The target was molybdenum cofactor guanylyltransferase, or possibly one domain of it. Its site combined a helix near the C-terminus, carrying aromatic and charged side chains, with the preceding loop and a few residues from earlier in the chain. The binder was an 85-residue minibinder that approached through its third and fourth helices and the loop between them. The structures and outcomes described here were all computed, with no measured affinities behind them.

Target sequence: MQLNELNCVILCGGKSSRMGQDKSKLILKNQNLTQFQVDKFSKIFKNVYVSAKEDKFENHFSLIKDSLEFEVYSPMLALYSILSNFKNEFVFVLSVDSPKVGENELLKMLPFLEQNYKIIIAKTPLHKHPLCGFYHSSLAQTCKNFLEKNEQKIGLLFSEIKTKFVEFEDEDAFLNLNFYEEYEKFKSKLK

Starting binder: GLMDYMTEEEYDELSDSERRKLSDVVDALEEIKRTSENREELAERIDAELDAFFARLMENPDDITAAFRRIMTKVLDKVLDRVLQ

The two are predicted to dock like this:
Amino acid sequence: MQLNELNCVILCGGKSSRMGQDKSKLILKNQNLTQFQVDKFSKIFKNVYVSAKEDKFENHFSLIKDSLEFEVYSPMLALYSILSNFKNEFVFVLSVDSPKVGENELLKMLPFLEQNYKIIIAKTPLHKHPLCGFYHSSLAQTCKNFLEKNEQKIGLLFSEIKTKFVEFEDEDAFLNLNFYEEYEKFKSKLK
Amino acid sequence: GLMDYMTEEEYDELSDSERRKLSDVVDALEEIKRTSENREELAERIDAELDAFFARLMENPDDITAAFRRIMTKVLDKVLDRVLQ
Repeated sequence: MQLNELNCVILCGGKSSRMGQDKSKLILKNQNLTQFQVDKFSKIFKNVYVSAKEDKFENHFSLIKDSLEFEVYSPMLALYSILSNFKNEFVFVLSVDSPKVGENELLKMLPFLEQNYKIIIAKTPLHKHPLCGFYHSSLAQTCKNFLEKNEQKIGLLFSEIKTKFVEFEDEDAFLNLNFYEEYEKFKSKLK
Repeated sequence: GLMDYMTEEEYDELSDSERRKLSDVVDALEEIKRTSENREELAERIDAELDAFFARLMENPDDITAAFRRIMTKVLDKVLDRVLQ
């Protein structure tokens, strides 16, 4: 199985970016980071999509919107919405906020897609990285079952679904660059 | 300057490029303080400089390290407190 035969989905935004504050400034910052990730992975994967609640990118990206079946904002809803758009295939899911992940990490995970796993995610000594991994699209129903029980954390899948945790030594490769809270804190000092 | 807001140990953890990025934004914020005529102008110019700084960071996110994120957050917190006194 080759990476150029697989699809990639970049999860864009957290709760605050989906709440639509100061749209022009948020859109520019999200667009730069999202564009960086899309450009990188478009050279590697068959297709690259962006997951978001709504299109704040003016049709600039191939968008997968959050399902309207549930009145929540959560990683489980995002994953359900993503996997529902694909049939019988693995999908690579990566947070927009992890821009240092690249082909080297992908190639280490790729062999496990041909084994008896439905979830393959990255793990470092300090953290599991659920938003850096391959999820089989057949798990959409399992995600839906959790959402019906009002259970929102992706990690709940790992106890029920055969999961491979691929170990990496370098925490920096999975660095989260979400500066939204820091940015808002600094802006609040101006009032 | 930059060393008013960080330790020698923190300075040593950063690359030359990372040090330049922080020095530039610190210098810009201090200059804004020195040249603004009133609180409204000060706040407006700082707001714009913060927007520009984060936009520049996100153009080359590969260059950002965990050490830089930690140190940058501390430095910006301190310089903003000082210039907004």

Each step edited the binder and was compared with the baseline, the best design up to that point. Step 1 changed Leu50 to Tyr, Asp62 to Arg, Ala66 to Ser and Arg69 to Gln. On the target, Leu50 had touched Phe186, Asp62 had touched Phe36, and Ala66 had made a backbone hydrogen bond to Asp172. Arg69 had bonded to the backbone of Asn176 and Asn178, leaned on Phe179 and paired with Glu182. The set was predicted to improve binding and became the baseline. Tyr50 now lay against Tyr183, while positions 62 and 66 kept their partners. Gln69 gave up the salt bridge but kept the backbone bonds, added a hydrogen bond to Asn178 and nestled against Leu177. Better aromatic packing and a closer fit to the loop were both plausible causes, though this step could not separate them.

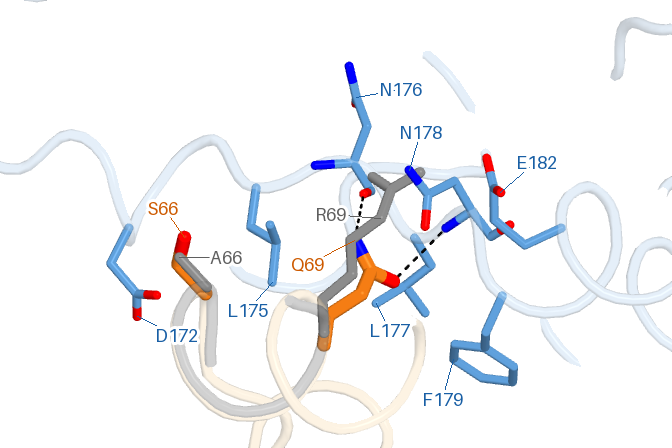
Arg69 to Gln and Ala66 to Ser beside the target's Asp172, Asn176, Asn178 and Glu182, with old side chains gray, new ones orange and target residues blue. The close-ups each come from a single predicted structure, whose polar contacts are dashed; some don't hold up in repeat predictions, and the text doesn't count them.

Step 2 changed Arg39 to Met, Pro61 to Ile, Asp77 to His and Leu80 to Val. Arg39 had bonded to the backbone of the target's Lys189, and Pro61 had sat among Leu33, Phe36 and Pro99. Asp77 and Leu80 had touched Phe186, with Asp77 also pairing with Lys189. The variant scored far below the baseline. Met39 found no lasting partner, Ile61 lost Leu33, and His77 traded the salt bridge for a hydrogen bond to Glu182. Any of these losses could have contributed.

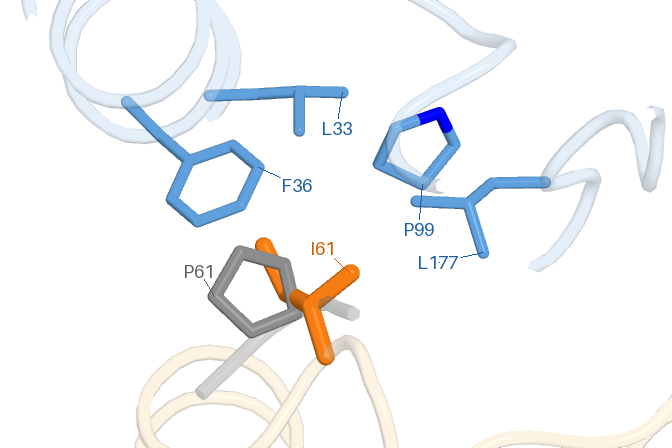
Pro61 to Ile near the target's Leu33, Phe36 and Pro99.

Step 3 changed only Leu84 to Thr, near the binder's C-terminus, where the leucine had rested on the target's Lys189 and Leu190. Predicted binding was improved, and the edit was carried forward. Thr84 merely grazed those residues, but the binder's Ala43 and Leu80 now reached Leu190, and Tyr50 added Phe186. The smaller side chain may have let its neighbors settle closer to the target helix.

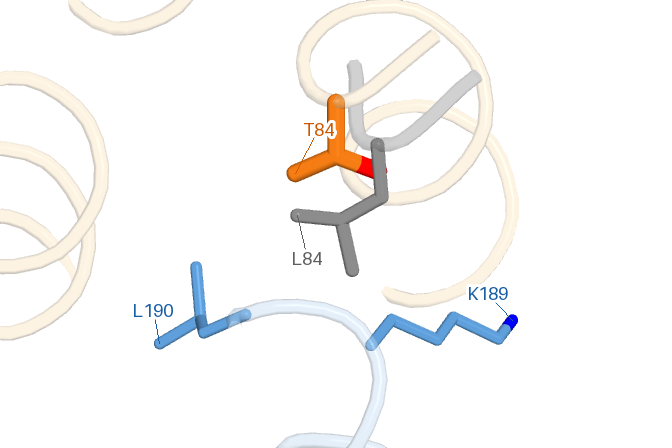
Leu84 to Thr beside the target's Lys189 and Leu190.

Step 4 combined Ala43 to Leu, Asp47 to Asn, Tyr50 to Leu and Leu76 to Gln. Ala43 had touched the target's Leu190, Tyr50 had covered Tyr183 and Phe186, and Leu76 had brushed Phe186. Asp47 had formed salt bridges with Lys25 and Lys187 and a hydrogen bond to Tyr183. The result was far inferior by the score. Neutral Asn47 kept only the hydrogen bond, Leu50 lost Phe186, and Leu43 hardly reached Leu190. Losing both charge pairing and packing probably hurt.

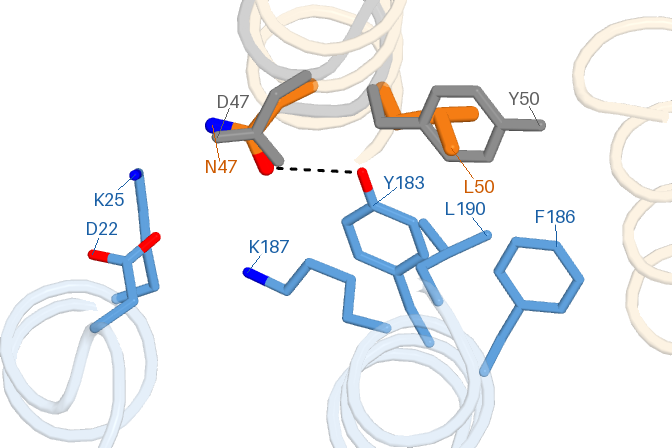
Asp47 to Asn and Tyr50 to Leu facing the target's Lys25, Tyr183, Phe186 and Lys187.

In step 5 the sole edit was Asp47 to Glu, lengthening the acid that bridged the target's Lys25 and Lys187. This was predicted to impair binding severely. Glu47 still bonded to Tyr183 but made neither salt bridge, and the binder's Arg39, Ile46 and Phe54 also lost contacts. Charge alone seemed insufficient, since an extra methylene could misplace the carboxylate.

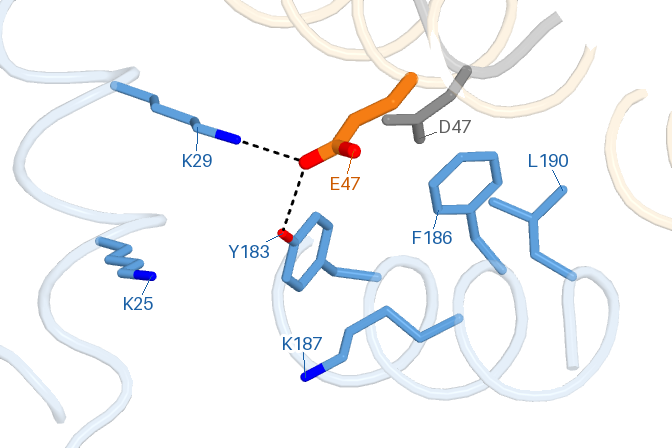
Asp47 to Glu near the target's Lys25, Tyr183 and Lys187.

Step 6 changed Leu57 to Phe, Pro61 to Asp, Ser66 to Val and Asp77 to Lys. Their target partners had been, respectively, Phe179, the patch around Phe36, Asp172, and Phe186 with Lys189. Predicted binding was greatly reduced, and the binder could not be placed reliably. Putting an acid on a hydrophobic patch and a lysine opposite Lys189 were reasonable suspects, but there were no trustworthy contacts to check.

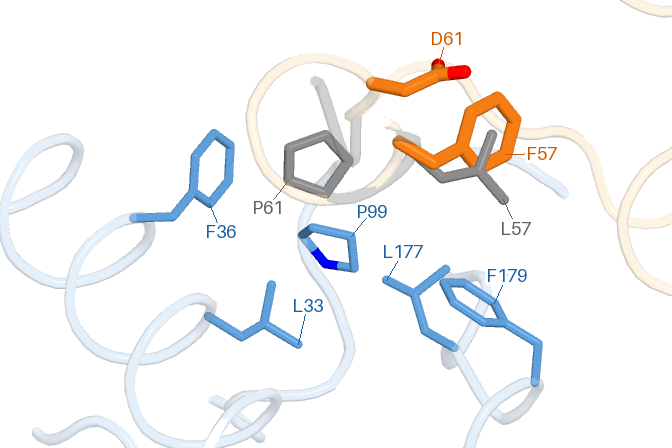
Pro61 to Asp and Leu57 to Phe, overlaid on the earlier design's pose, near the target's Leu33, Phe36, Pro99 and Phe179.

Step 7 changed Tyr50 to Leu by itself, restoring the starting residue where the ring had lain across the target's Tyr183 and Phe186. It scored far below the baseline. Leu50 made only glancing contact with either, and the binder's Phe54 slipped off Tyr180. The broad tyrosine ring apparently filled a space that leucine could not, suggesting that it had contributed in step 1.

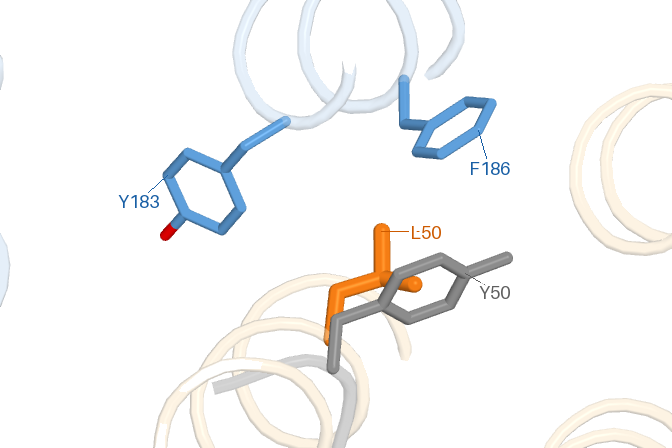
Tyr50 to Leu against the target's Tyr183 and Phe186.

Step 8 changed Asp47 to Tyr, putting a ring in place of the carboxylate that engaged the target's Lys25, Lys187 and Tyr183. A large loss of binding was predicted. Tyr47 lay against both lysines, Phe186 and Leu190, but the salt bridges and hydrogen bond were gone. Added surface contact did not appear to replace a well-placed charge.

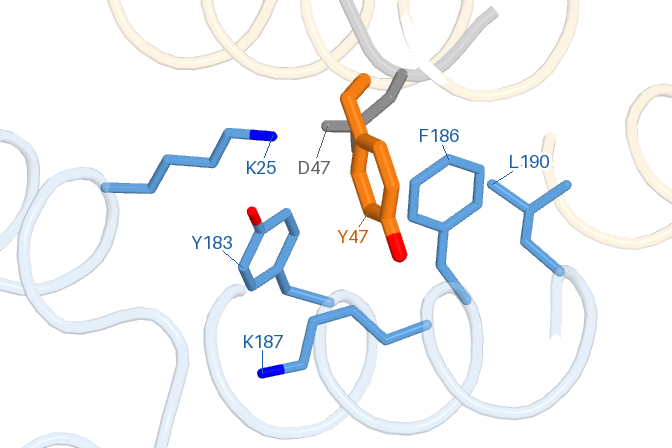
Asp47 to Tyr among the target's Lys25, Phe186, Lys187 and Leu190.

Step 9 brought together Ala43 to Val, Ile46 to Asp, Phe54 to Met and Thr84 to His. Ala43 and Ile46 had touched the target's Leu190, Thr84 had skimmed it, and Phe54 had sat among Phe179, Tyr180 and Tyr183. By the score, this design was much inferior. Val43 and His84 touched Leu190, but Asp46 left it, and Met54 retained only Phe179. Thinner packing in the aromatic cluster and a charge replacing a hydrophobic contact were both likely costs.

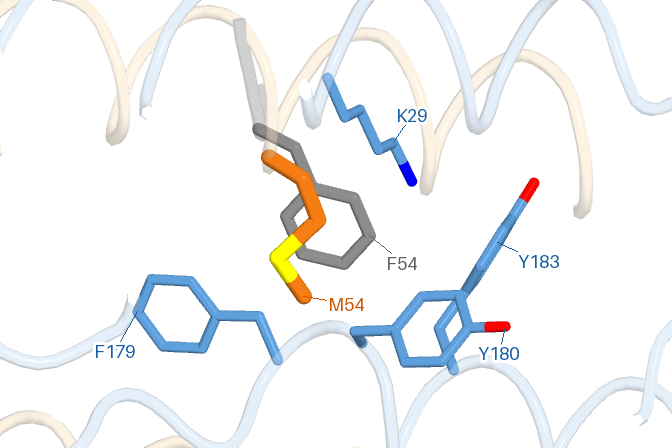
Phe54 to Met beside the target's Phe179, Tyr180 and Tyr183.

In step 10, Met58 to Arg replaced a third-helix side chain surrounded by the target's Leu33, Leu177, Phe179 and Tyr180. Predicted binding was sharply reduced, and no dependable binding arrangement emerged. Methionine is flexible and nonpolar, and this pocket presumably could not compensate for burying arginine's charge.

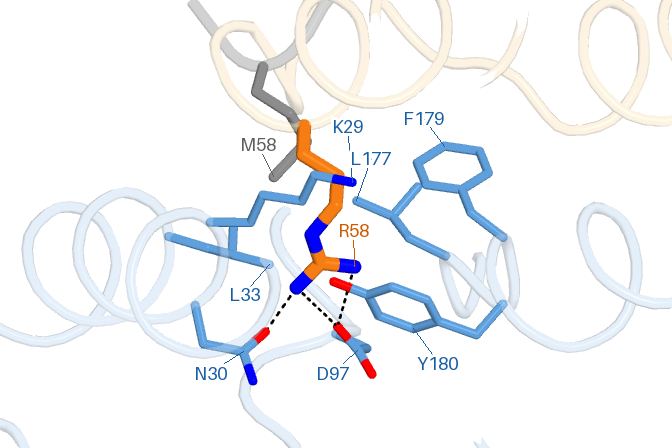
Met58 to Arg near the target's Leu33, Leu177, Phe179 and Tyr180.

Step 11 changed Leu57 to Ile, Ser66 to Asp, Asp77 to Glu and Leu80 to His. On the target, Leu57 had touched Phe179, Ser66 had bonded to Asp172, Asp77 had engaged Phe186 and Lys189, and Leu80 had spanned Phe186, Lys189 and Leu190. The variant scored below the baseline. The first three positions kept their partners, but His80 held only Phe186, and the binder's Ala43 and Ile46 came away from Leu190. Looser packing at that end of the helix may have been responsible.

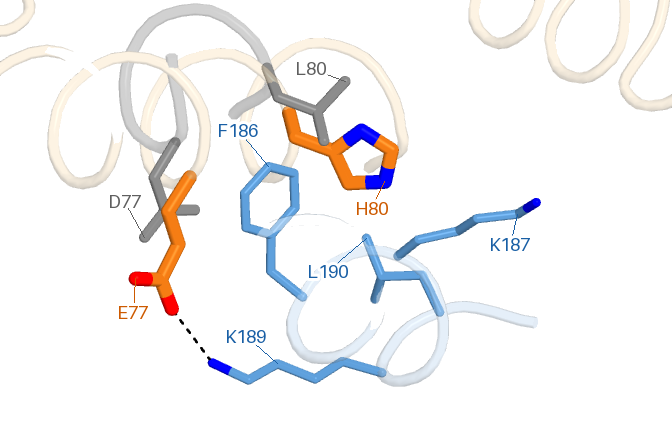
Leu80 to His and Asp77 to Glu beside the target's Phe186, Lys189 and Leu190.

Step 12 added a hydroxyl, Phe54 to Tyr, to the ring lying among the target's Phe179, Tyr180 and Tyr183. It was predicted to impair binding greatly. Tyr54 kept Phe179 and touched Lys29 but lost both tyrosines, while the binder's Met58 also lost Tyr180. Taken with the methionine variant, this suggested a space closely matched to phenylalanine's shape.

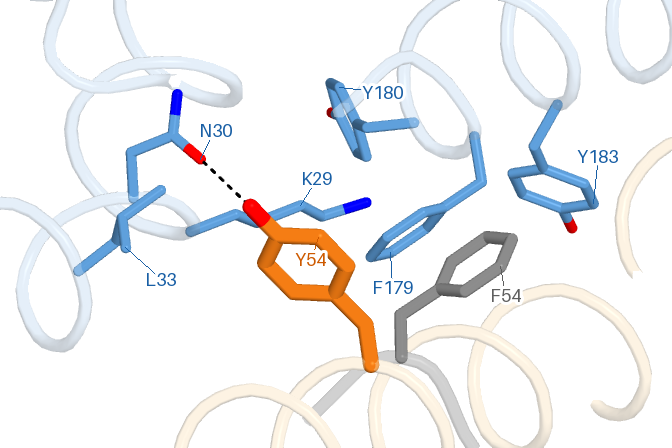
Phe54 to Tyr near the target's Lys29, Phe179, Tyr180 and Tyr183.

Step 13 combined Asp47 to Glu, Ala55 to Glu, Arg62 to Phe and Thr73 to Gln. Asp47 had held the target's Lys25, Lys187 and Tyr183, Ala55 had grazed Tyr180, Arg62 had touched Phe36, and Thr73 had touched Glu182. The design scored well below the baseline, by a wide margin. Phe62 gained Lys100 and Gln73 bonded to Asn178, while Glu55 had no stable partner. Glu47 paired with Lys187 this time but still missed Lys25. Its poor showing alone made it a likely contributor.

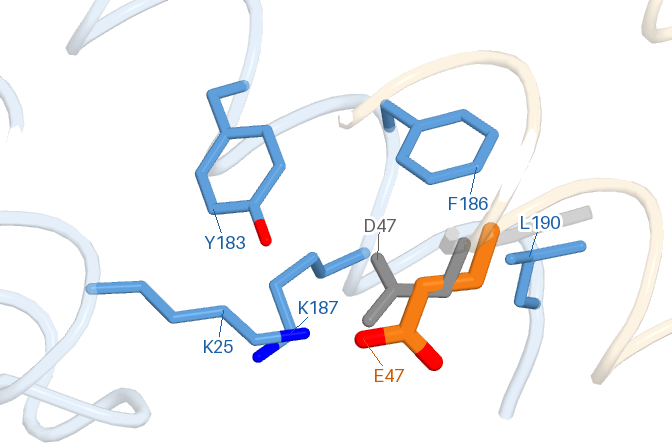
Asp47 to Glu facing the target's Lys25, Phe186 and Lys187.

Step 14 changed Gln69 to Arg, restoring the starting residue where glutamine had fitted along the target's Asn176, Leu177 and Asn178. The variant was far inferior by the score. Arg69 kept the backbone bonds and regained the Glu182 salt bridge, but lost the additional bond to Asn178 and the packing on Leu177. The binder's Phe54 also left Tyr180 and Tyr183. The compact amide seemed to seat the binder better than the longer, charged side chain.

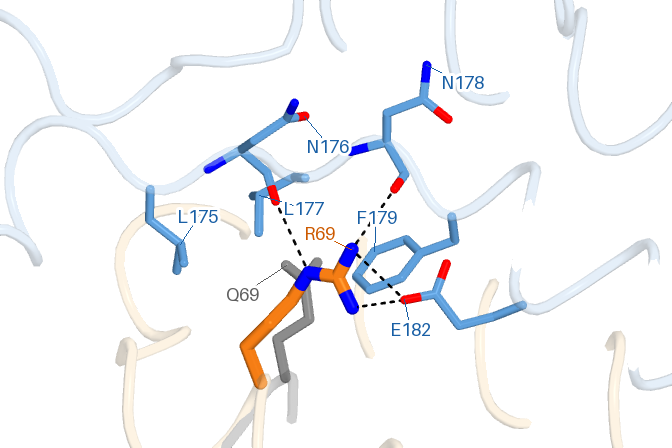
Gln69 to Arg along the target's Asn176, Leu177, Asn178 and Glu182.

Step 15 changed Asp47 to Trp, Arg62 to Phe, Asp77 to Val and Leu80 to Trp. The aspartates had paired with the target's Lys25, Lys187 and Lys189, Arg62 had touched Phe36, and Leu80 had lain between Phe186 and Leu190. Predicted binding was drastically reduced, and the placement of the binder was uncertain. Removing the acids while adding bulky rings plausibly cost both charge pairing and fit.

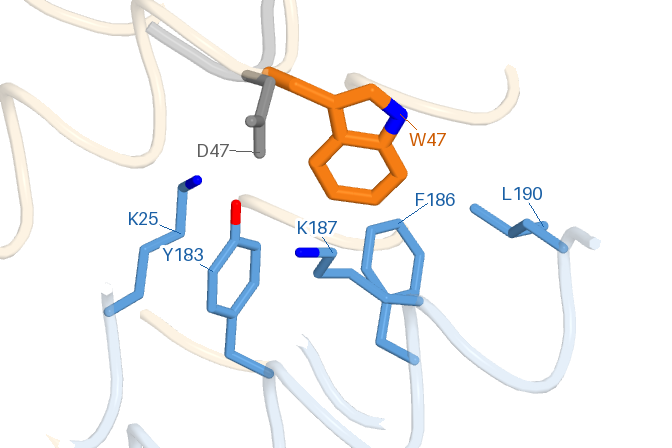
Asp47 to Trp near the target's Lys25, Tyr183 and Lys187.

Step 16 changed Tyr50 to Glu, Gln69 to His, Asp77 to Glu and Asp81 to Leu. Tyr50 had covered the target's Tyr183 and Phe186, Gln69 had bonded to the loop around Asn178, and both aspartates had paired with Lys189. This design scored far below the baseline. Glu50 formed salt bridges with Lys25 and Lys187, and His69 contacted the loop extensively. However, neither Glu77 nor Leu81 paired with Lys189, and the binder's Ala43 and Ile46 lost Leu190. Those losses, along with the missing ring at position 50, may have outweighed the gains.

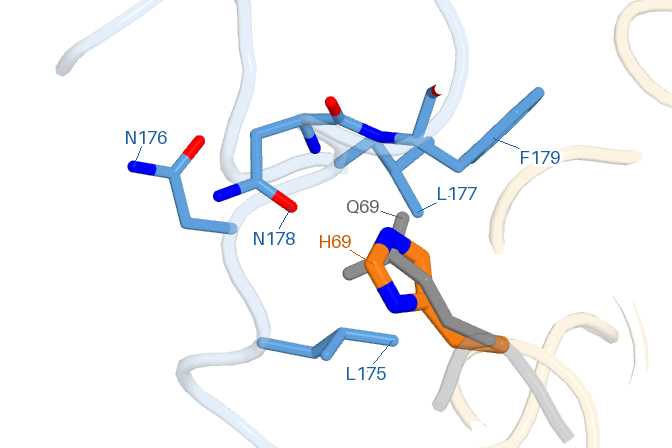
Gln69 to His along the target's loop from Leu175 to Phe179.

The best design overall came from step 3, carrying Leu50 to Tyr, Asp62 to Arg, Ala66 to Ser, Arg69 to Gln and Leu84 to Thr. It scored far above the start, and its interface was predicted with confidence.

Final binder: GLMDYMTEEEYDELSDSERRKLSDVVDALEEIKRTSENREELAERIDAEYDAFFARLMENPRDITSAFQRIMTKVLDKVLDRVTQ

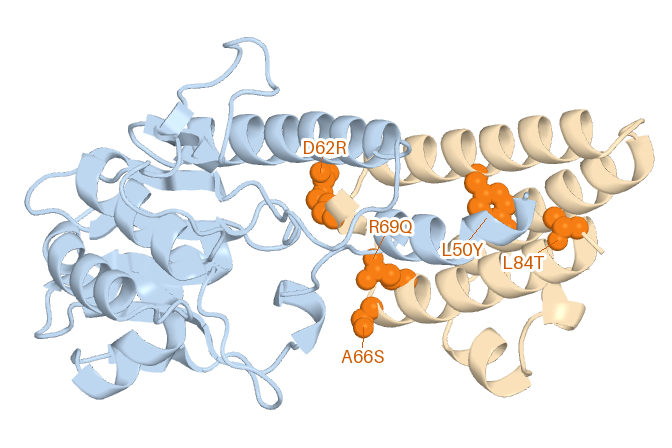
The whole final complex, with the target pale blue, the binder pale orange and the side chains that differ from the start as orange spheres.

Against this target, the predictions favored a closely fitted nonpolar core. The binder's Tyr50 and Phe54 supplied rings for the target's Phe179, Tyr180, Tyr183 and Phe186, and Met58 filled the neighboring hydrophobic pocket. Around that core, they favored a short acid at binder position 47 for the target's Lys25 and Lys187, glutamine at 69 for the Asn178 loop, and threonine over leucine at 84. On weaker evidence from combined edits, they also supported Pro61 against the target's Phe36 patch, Ile46 and Leu80 against Leu190, and acids at 77 and 81 facing Lys189. They argued against lengthening or neutralizing Asp47, shrinking Tyr50, adding a hydroxyl to Phe54, and putting arginine at 58 or 69, even where the substitute made new contacts of its own.